Student: The target is ribonuclease H from Hirondellea gigas: MERKAPDRKDFEVDDDGNVVVYTDGCCEFNGKHGAKAGVGVYFGPDNPLNLSEPVRGRATNNTAEIQAITYALELIKRAGFSKAVINTDSQFVISCMTSWLSGWKKRGWKKSDGSPVINKEDLIDLDKASDGLMVKYNHVKAHSGLEGNEMADKLAKAGSKGYDAGVTD

The starting binder is: QETAEELEATLVAELEKMDLDEAEQLLEAMKEQIAEDFKNLDYNDKSIKDLIAKARILATLVKLYEKRKAEEEANQ

Predicted complex (target, then binder):
Amino acid sequence: MERKAPDRKDFEVDDDGNVVVYTDGCCEFNGKHGAKAGVGVYFGPDNPLNLSEPVRGRATNNTAEIQAITYALELIKRAGFSKAVINTDSQFVISCMTSWLSGWKKRGWKKSDGSPVINKEDLIDLDKASDGLMVKYNHVKAHSGLEGNEMADKLAKAGSKGYDAGVTD
Amino acid sequence: QETAEELEATLVAELEKMDLDEAEQLLEAMKEQIAEDFKNLDYNDKSIKDLIAKARILATLVKLYEKRKAEEEANQ
Repeated sequence: MERKAPDRKDFEVDDDGNVVVYTDGCCEFNGKHGAKAGVGVYFGPDNPLNLSEPVRGRATNNTAEIQAITYALELIKRAGFSKAVINTDSQFVISCMTSWLSGWKKRGWKKSDGSPVINKEDLIDLDKASDGLMVKYNHVKAHSGLEGNEMADKLAKAGSKGYDAGVTD
Repeated sequence: QETAEELEATLVAELEKMDLDEAEQLLEAMKEQIAEDFKNLDYNDKSIKDLIAKARILATLVKLYEKRKAEEEANQ
């Protein structure tokens, strides 16, 4: 399915030159058999890059949140921008990217018991998507009435309907 | 811009939704970050208060994780 090419006017850009985007992940029946997960990316009204996709791989809220941000950064980069602010309600992913990532990279993506860091492959993809960008993270409260986060949530929920546990990268 | 109380509430809510393996990893990552922060501690009021806040949040999350783990084991 081919996306329309965006106009740079379709993006919200803040006073510092960051593209403003809202991302959200959702997971129905998280931690249970039959879990379904989806991702939403919202740049603004009628932006052709607004995205709704099922999660690939393990259906958890954290997987969905990571993949949502990865999509957003890849889209921003392909659109020719170099600065972004990611609005997410996931403190987990913010902590991963701002606090824990360097330690995991130094230790070869292994926990203290030698097992791989959970979400390793998705976090590596997110880190790679960040290459060449100045990325800022802004935590937004879930379900607080903020329009951008609500729109990203709706896109994520729509995306989860297409979830297939057999689809991986 | 988040207060320590807001951060704690957010992490509690997120941990409640995590699979236990994800929750355990979050706690390990927090423990490691606190240890690193302590090694690099710049002894001023702000740095000390920030470290204490992280430690208090970790204590809350450990309690929640242990409760969830015990409940899961009791239901088997």

Tutor: All structures and binding changes here are computed, not measured.

Student: In the first trial, is binding gained or reduced with Glu2Ser/Glu22Tyr/Ala29Val?

Tutor: Greatly reduced, the model predicts. Binder position 2 loses its hydrogen bond to target His139, and binder Glu6 its salt bridge to target Lys141. Tyr22 keeps a hydrogen bond to target Thr60 and reaches Thr63 and Asn119, while Val29 adds target Trp104. New contacts don't guarantee improvement.

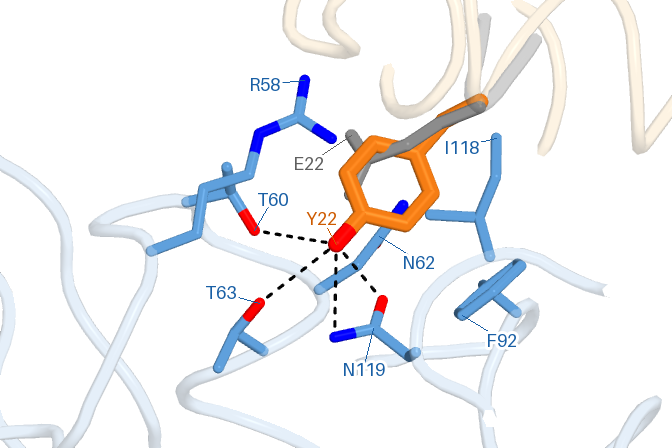
Glu22Tyr near target Thr60, Thr63 and Asn119, with the old side chain gray, the new orange and target residues blue. Each close-up shows one of several predicted models, with close polar atoms joined by dashes; the description keeps to bonds found in a majority of the models.

Student: Does Asp21Glu/Glu22Arg/Glu28Tyr disrupt association?

Tutor: Yes, severely in the prediction, and no reliable binding position emerges. Binder Glu22 had hydrogen-bonded to target Thr60, and Glu28 to Ser112. Arginine near target Arg58 might be repelled, but the substitutions can't be separated.

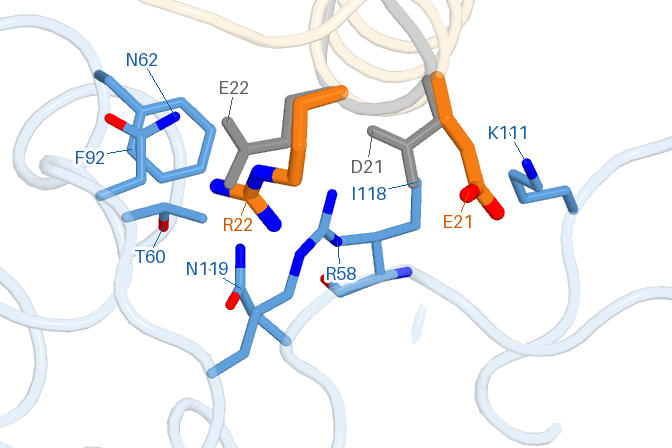
Glu22Arg and Asp21Glu, overlaid on the earlier pose, near target Arg58 and Thr60.

Student: Is the interaction likely to be reinforced by Met18Leu/Asp21Phe/Glu28Phe?

Tutor: No, likely badly undermined, with the binder's placement again uncertain. Binder Met18 had rested against target Phe92, and phenylalanine's side chain cannot supply Glu28's hydrogen bonds to target Ser112.

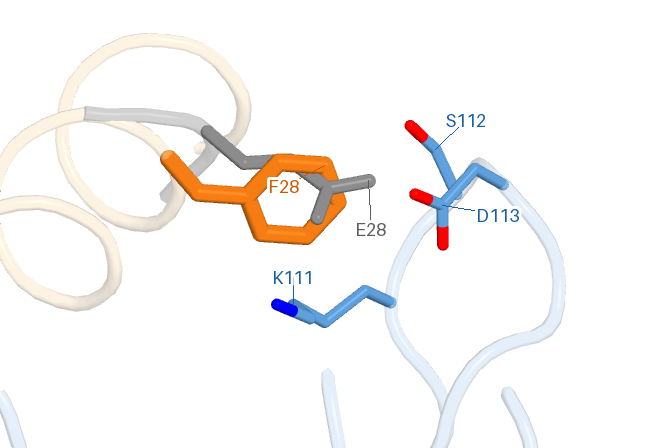
Glu28Phe beside target Lys111, Ser112 and Asp113.

Student: Would Asp19Pro be preferred over the running best?

Tutor: Yes, it is predicted to bind better and becomes the running best. This binder loop residue trades a salt bridge with target Arg58 for packing against Gly31 and Thr60. Binder Glu22 now pairs with Arg58, though Met18 leaves target Phe92. Proline may stiffen the loop before the second helix.

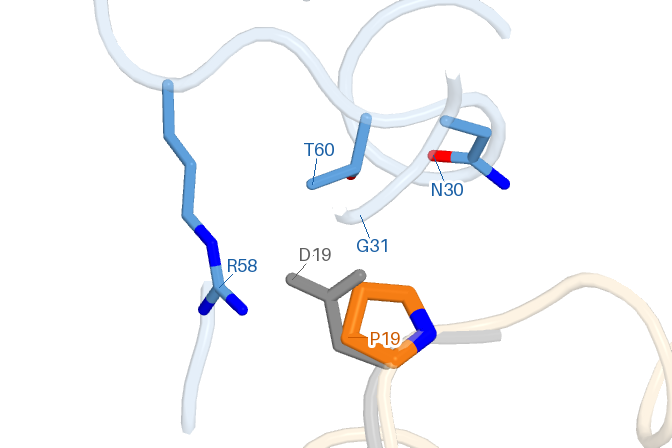
Asp19Pro with target Gly31, Arg58 and Thr60.

Student: Is binding gained or reduced with Glu14Tyr/Asp21Ser/Glu28Asp?

Tutor: Predicted binding falls sharply, without a dependable arrangement. Binder Glu14, in the first helix, had hydrogen-bonded to the backbone of target Gln91 and Phe92, and Asp21 had paired with Arg58. Both acids are gone, but blame can't be assigned.

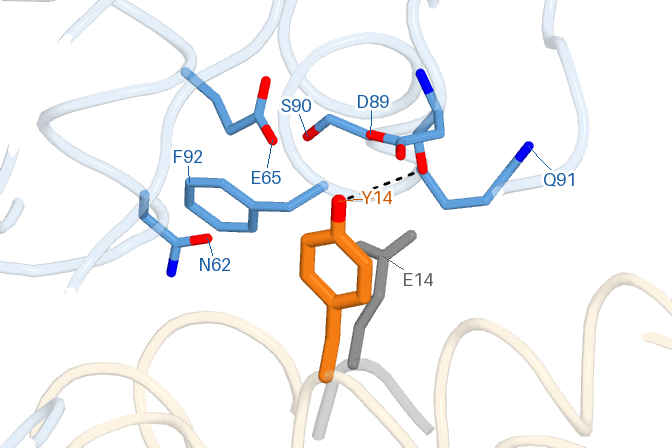
Glu14Tyr near target Ser90, Gln91 and Phe92.

Student: Does Glu2Lys/Met18Phe/Glu28Gln disrupt association?

Tutor: Yes, the model has it strongly disrupted. Binder Lys2 still hydrogen-bonds to target His139, and Phe18 meets Asn62 and Phe92. Gln28 gives up target Ser112, which binder Glu32 takes over, and binder Leu26 leaves target Trp100. No single cause stands out.

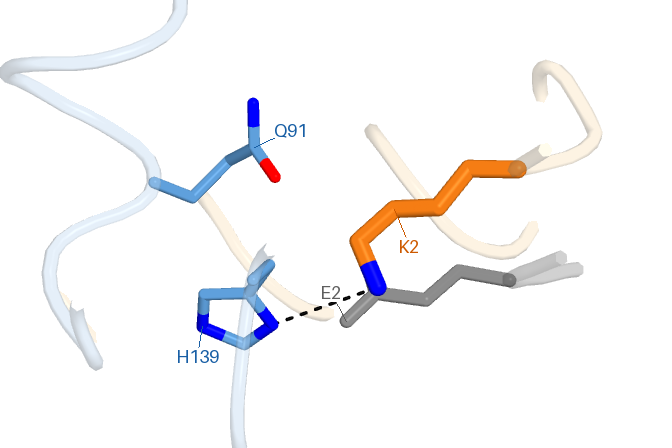
Glu2Lys beside target Gln91 and His139.

Student: Is the interaction likely to be reinforced by Glu14Asp?

Tutor: No, likely undermined. Aspartate keeps the hydrogen bonds to the target backbone but loses the packing against Ser90 and Gln91, and binder Glu2 loses its hydrogen bond to target His139. Glutamate's extra carbon seems to matter.

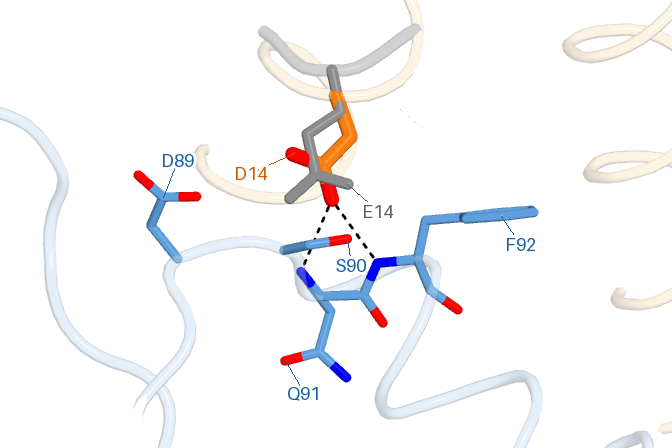
Glu14Asp with target Ser90, Gln91 and Phe92.

Student: Would Glu22Phe be preferred over the running best?

Tutor: No, the running best is predicted to bind far better. The ring lies against target Asn62 and Ile118 but forfeits the Arg58 salt bridge and the hydrogen bonds to Thr60 and Asn62. This polar patch apparently suits an acid.

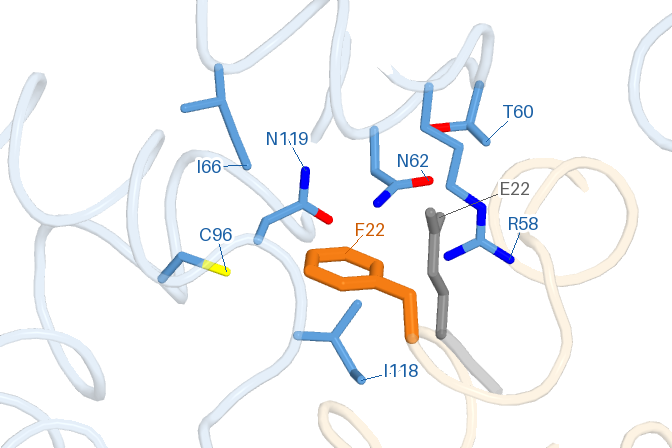
Glu22Phe among target Arg58, Thr60, Asn62 and Ile118.

Student: Is binding gained or reduced with Glu14Lys?

Tutor: Heavily reduced, by prediction. Lysine only grazes target Asn61 and Asp89, losing glutamate's packing and hydrogen bonds. The target's backbone NH groups probably need an acceptor, which lysine's side chain lacks.

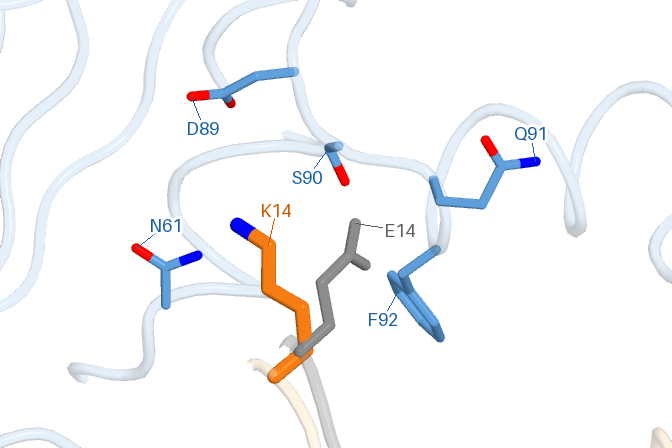
Glu14Lys near target Asn61, Asp89, Gln91 and Phe92.

Student: Does Lys17Phe/Ala29Val/Glu32Ala disrupt association?

Tutor: Yes, modelled association weakens. Binder position 17 bonds to target Asn30 through its own backbone, so phenylalanine preserves that link. Val29 adds target Trp104 to its Trp100 contact, but Ala32 drops the salt bridge to target Arg107, a plausible cost.

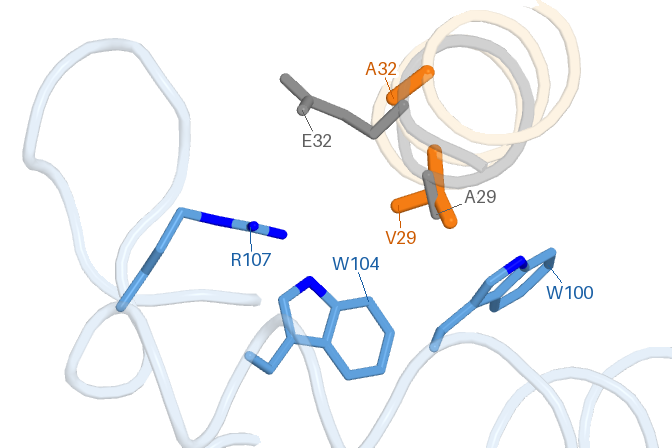
Ala29Val and Glu32Ala with target Trp100, Trp104 and Arg107.

Student: Is the interaction likely to be reinforced by Glu14Gln/Asp21Phe/Ala29Ser?

Tutor: No, likely much undermined. Binder Gln14 retains backbone hydrogen bonds to the target, and Ser29 still touches target Trp100. Phe21 lies against target Arg58, but both it and Glu22 lack the former salt bridges there. Lost charge pairing may contribute.

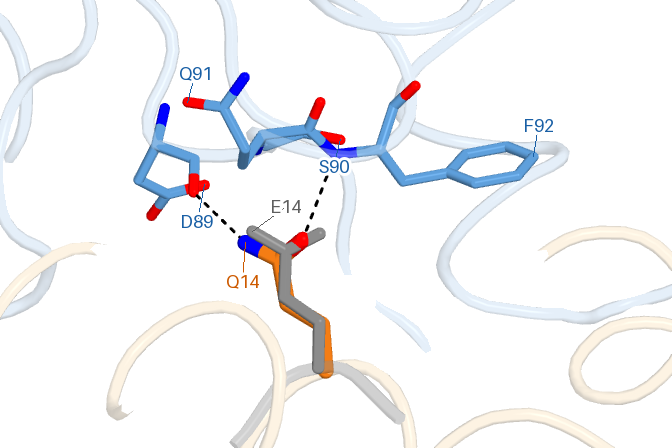
Glu14Gln beside target Asp89, Ser90, Gln91 and Phe92.

Student: Would Asp21Gln be preferred over the running best?

Tutor: No; neither is predicted to bind better, so Asp21 stays. Glutamine loses the salt bridge to target Arg58 and just brushes Ile118. That bridge looks dispensable, perhaps because binder Glu22 also pairs with Arg58.

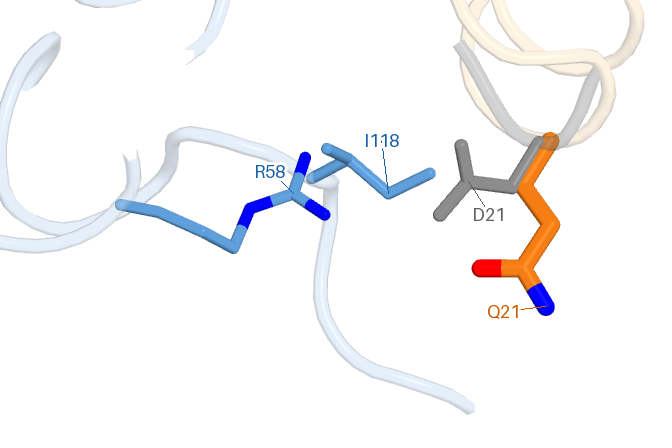
Asp21Gln with target Arg58 and Ile118.

Student: Is binding gained or reduced with Glu2Lys/Leu11Asp/Glu14Gln?

Tutor: Much reduced in the model, which finds no convincing placement. Binder Leu11 had packed against target Gln91, where a short, charged aspartate may fit poorly. However, the other substitutions have each appeared in poorly performing variants too.

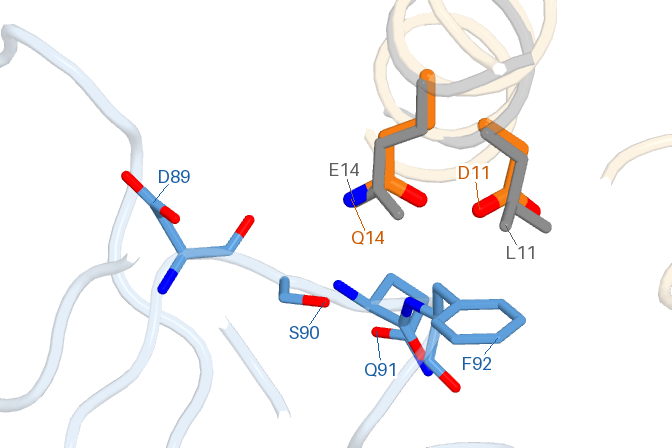
Glu14Gln and Leu11Asp, overlaid on the earlier pose, near target Gln91 and Phe92.

Student: Does Met18Tyr disrupt association?

Tutor: Yes, the predicted disruption is large. Methionine only skimmed target Asn30 and Asn62, whereas tyrosine presses against Asn62 and Phe92, and binder Glu22 loses its hydrogen bond to Asn62. Despite added packing nearby, the ring may crowd this polar site.

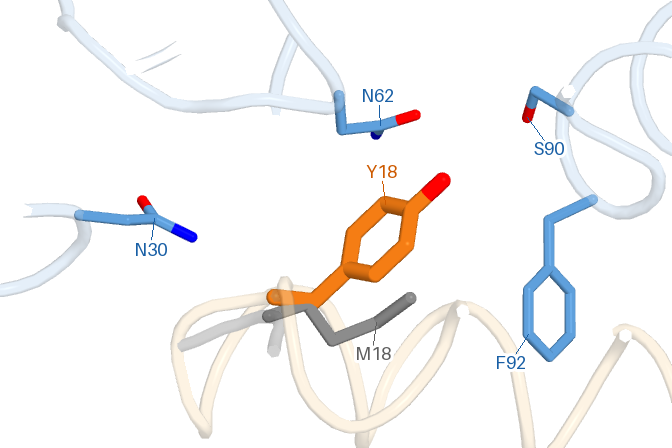
Met18Tyr near target Asn30, Asn62 and Phe92.

Student: Is the interaction likely to be reinforced by Ala29Met?

Tutor: No, likely left about as is, so Ala29 stays. Methionine reaches target Trp104 as well as Trp100, but binder Met30 loses Trp100. With other contacts also shifting, gains and losses may cancel.

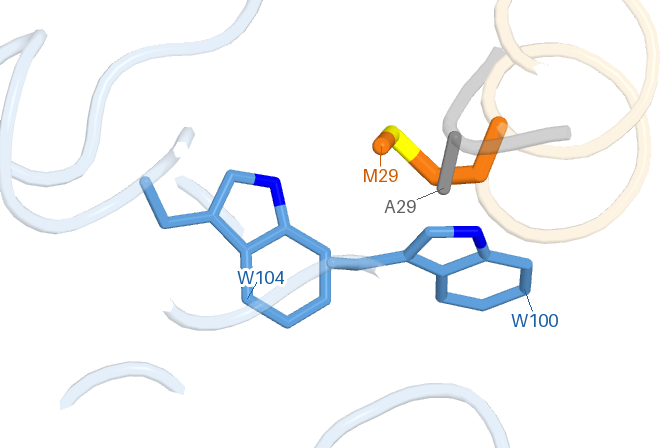
Ala29Met beside target Trp100 and Trp104.

Student: Would Leu11Phe/Leu26Met/Glu28Asp be preferred over the running best?

Tutor: Yes, it is expected to bind better, and all three substitutions carry forward. Binder Phe11 keeps the contact with target Gln91, Met26 spans Phe92 as well as Trp100, and Asp28 preserves the hydrogen bonds to Ser112. Binder Glu24 gains a salt bridge to target Lys111, and Ala29 reaches Trp104. Flexible methionine may suit the aromatic surface, but no substitution earns the credit alone.

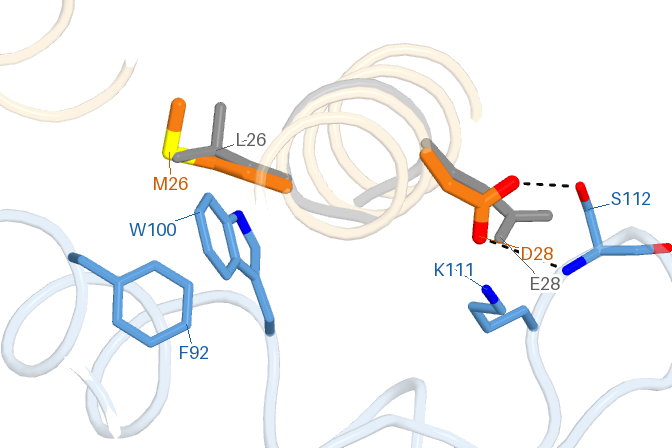
Glu28Asp and Leu26Met with target Phe92, Trp100, Lys111 and Ser112.

Student: Is binding gained or reduced with Thr10Ala?

Tutor: Neither; predicted binding is essentially unchanged, and Thr10 stays. Both side chains touch target Gln91, suggesting threonine's hydroxyl adds little.

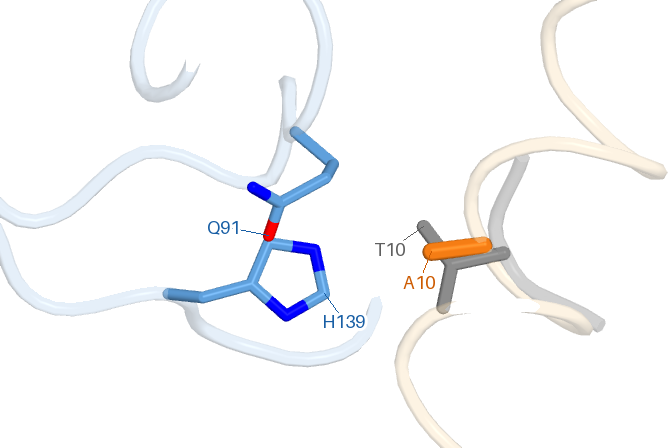
Thr10Ala near target Gln91 and His139.

Student: Which design is best overall?

Tutor: The one carrying Leu11Phe/Asp19Pro/Leu26Met/Glu28Asp, predicted to bind far better than the start, with a confidently modelled interface: QETAEELEATFVAELEKMPLDEAEQMLDAMKEQIAEDFKNLDYNDKSIKDLIAKARILATLVKLYEKRKAEEEANQ

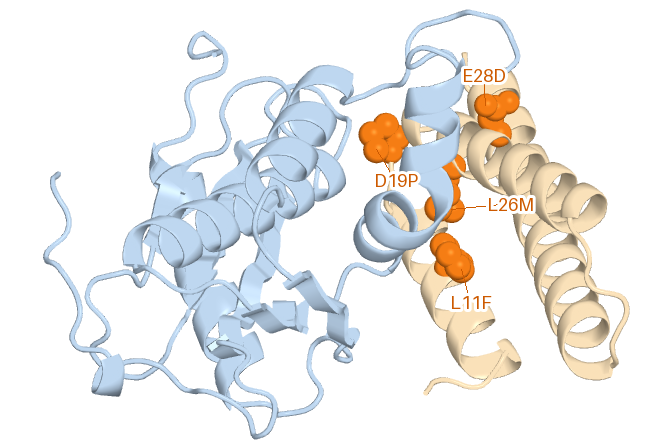
The final complex, with the target pale blue, the binder pale orange and side chains changed from the start as orange spheres.

Student: What does this target want from a binder?

Tutor: The predictions favor glutamate at binder position 14, long enough to pack against target Ser90 and Gln91 while hydrogen-bonding to the backbone. They favor another at 22, facing target Arg58, Thr60 and Asn62, with proline at 19 in the preceding loop.

The best design also sets nonpolar Leu7 and Phe11 against target Gln91, and Met26, Ala29 and Met30 against the aromatic patch of Phe92, Trp100 and Trp104. An acid at binder position 28 meets target Ser112, though the evidence for these positions comes mainly from combined substitutions or contacts alone. Binder positions 10, 21 and 29 tolerate some change.

The predictions argue against shortening Glu14 or reversing its charge, and against aromatic rings at binder positions 18 and 22, where added packing comes at the expense of polar contacts.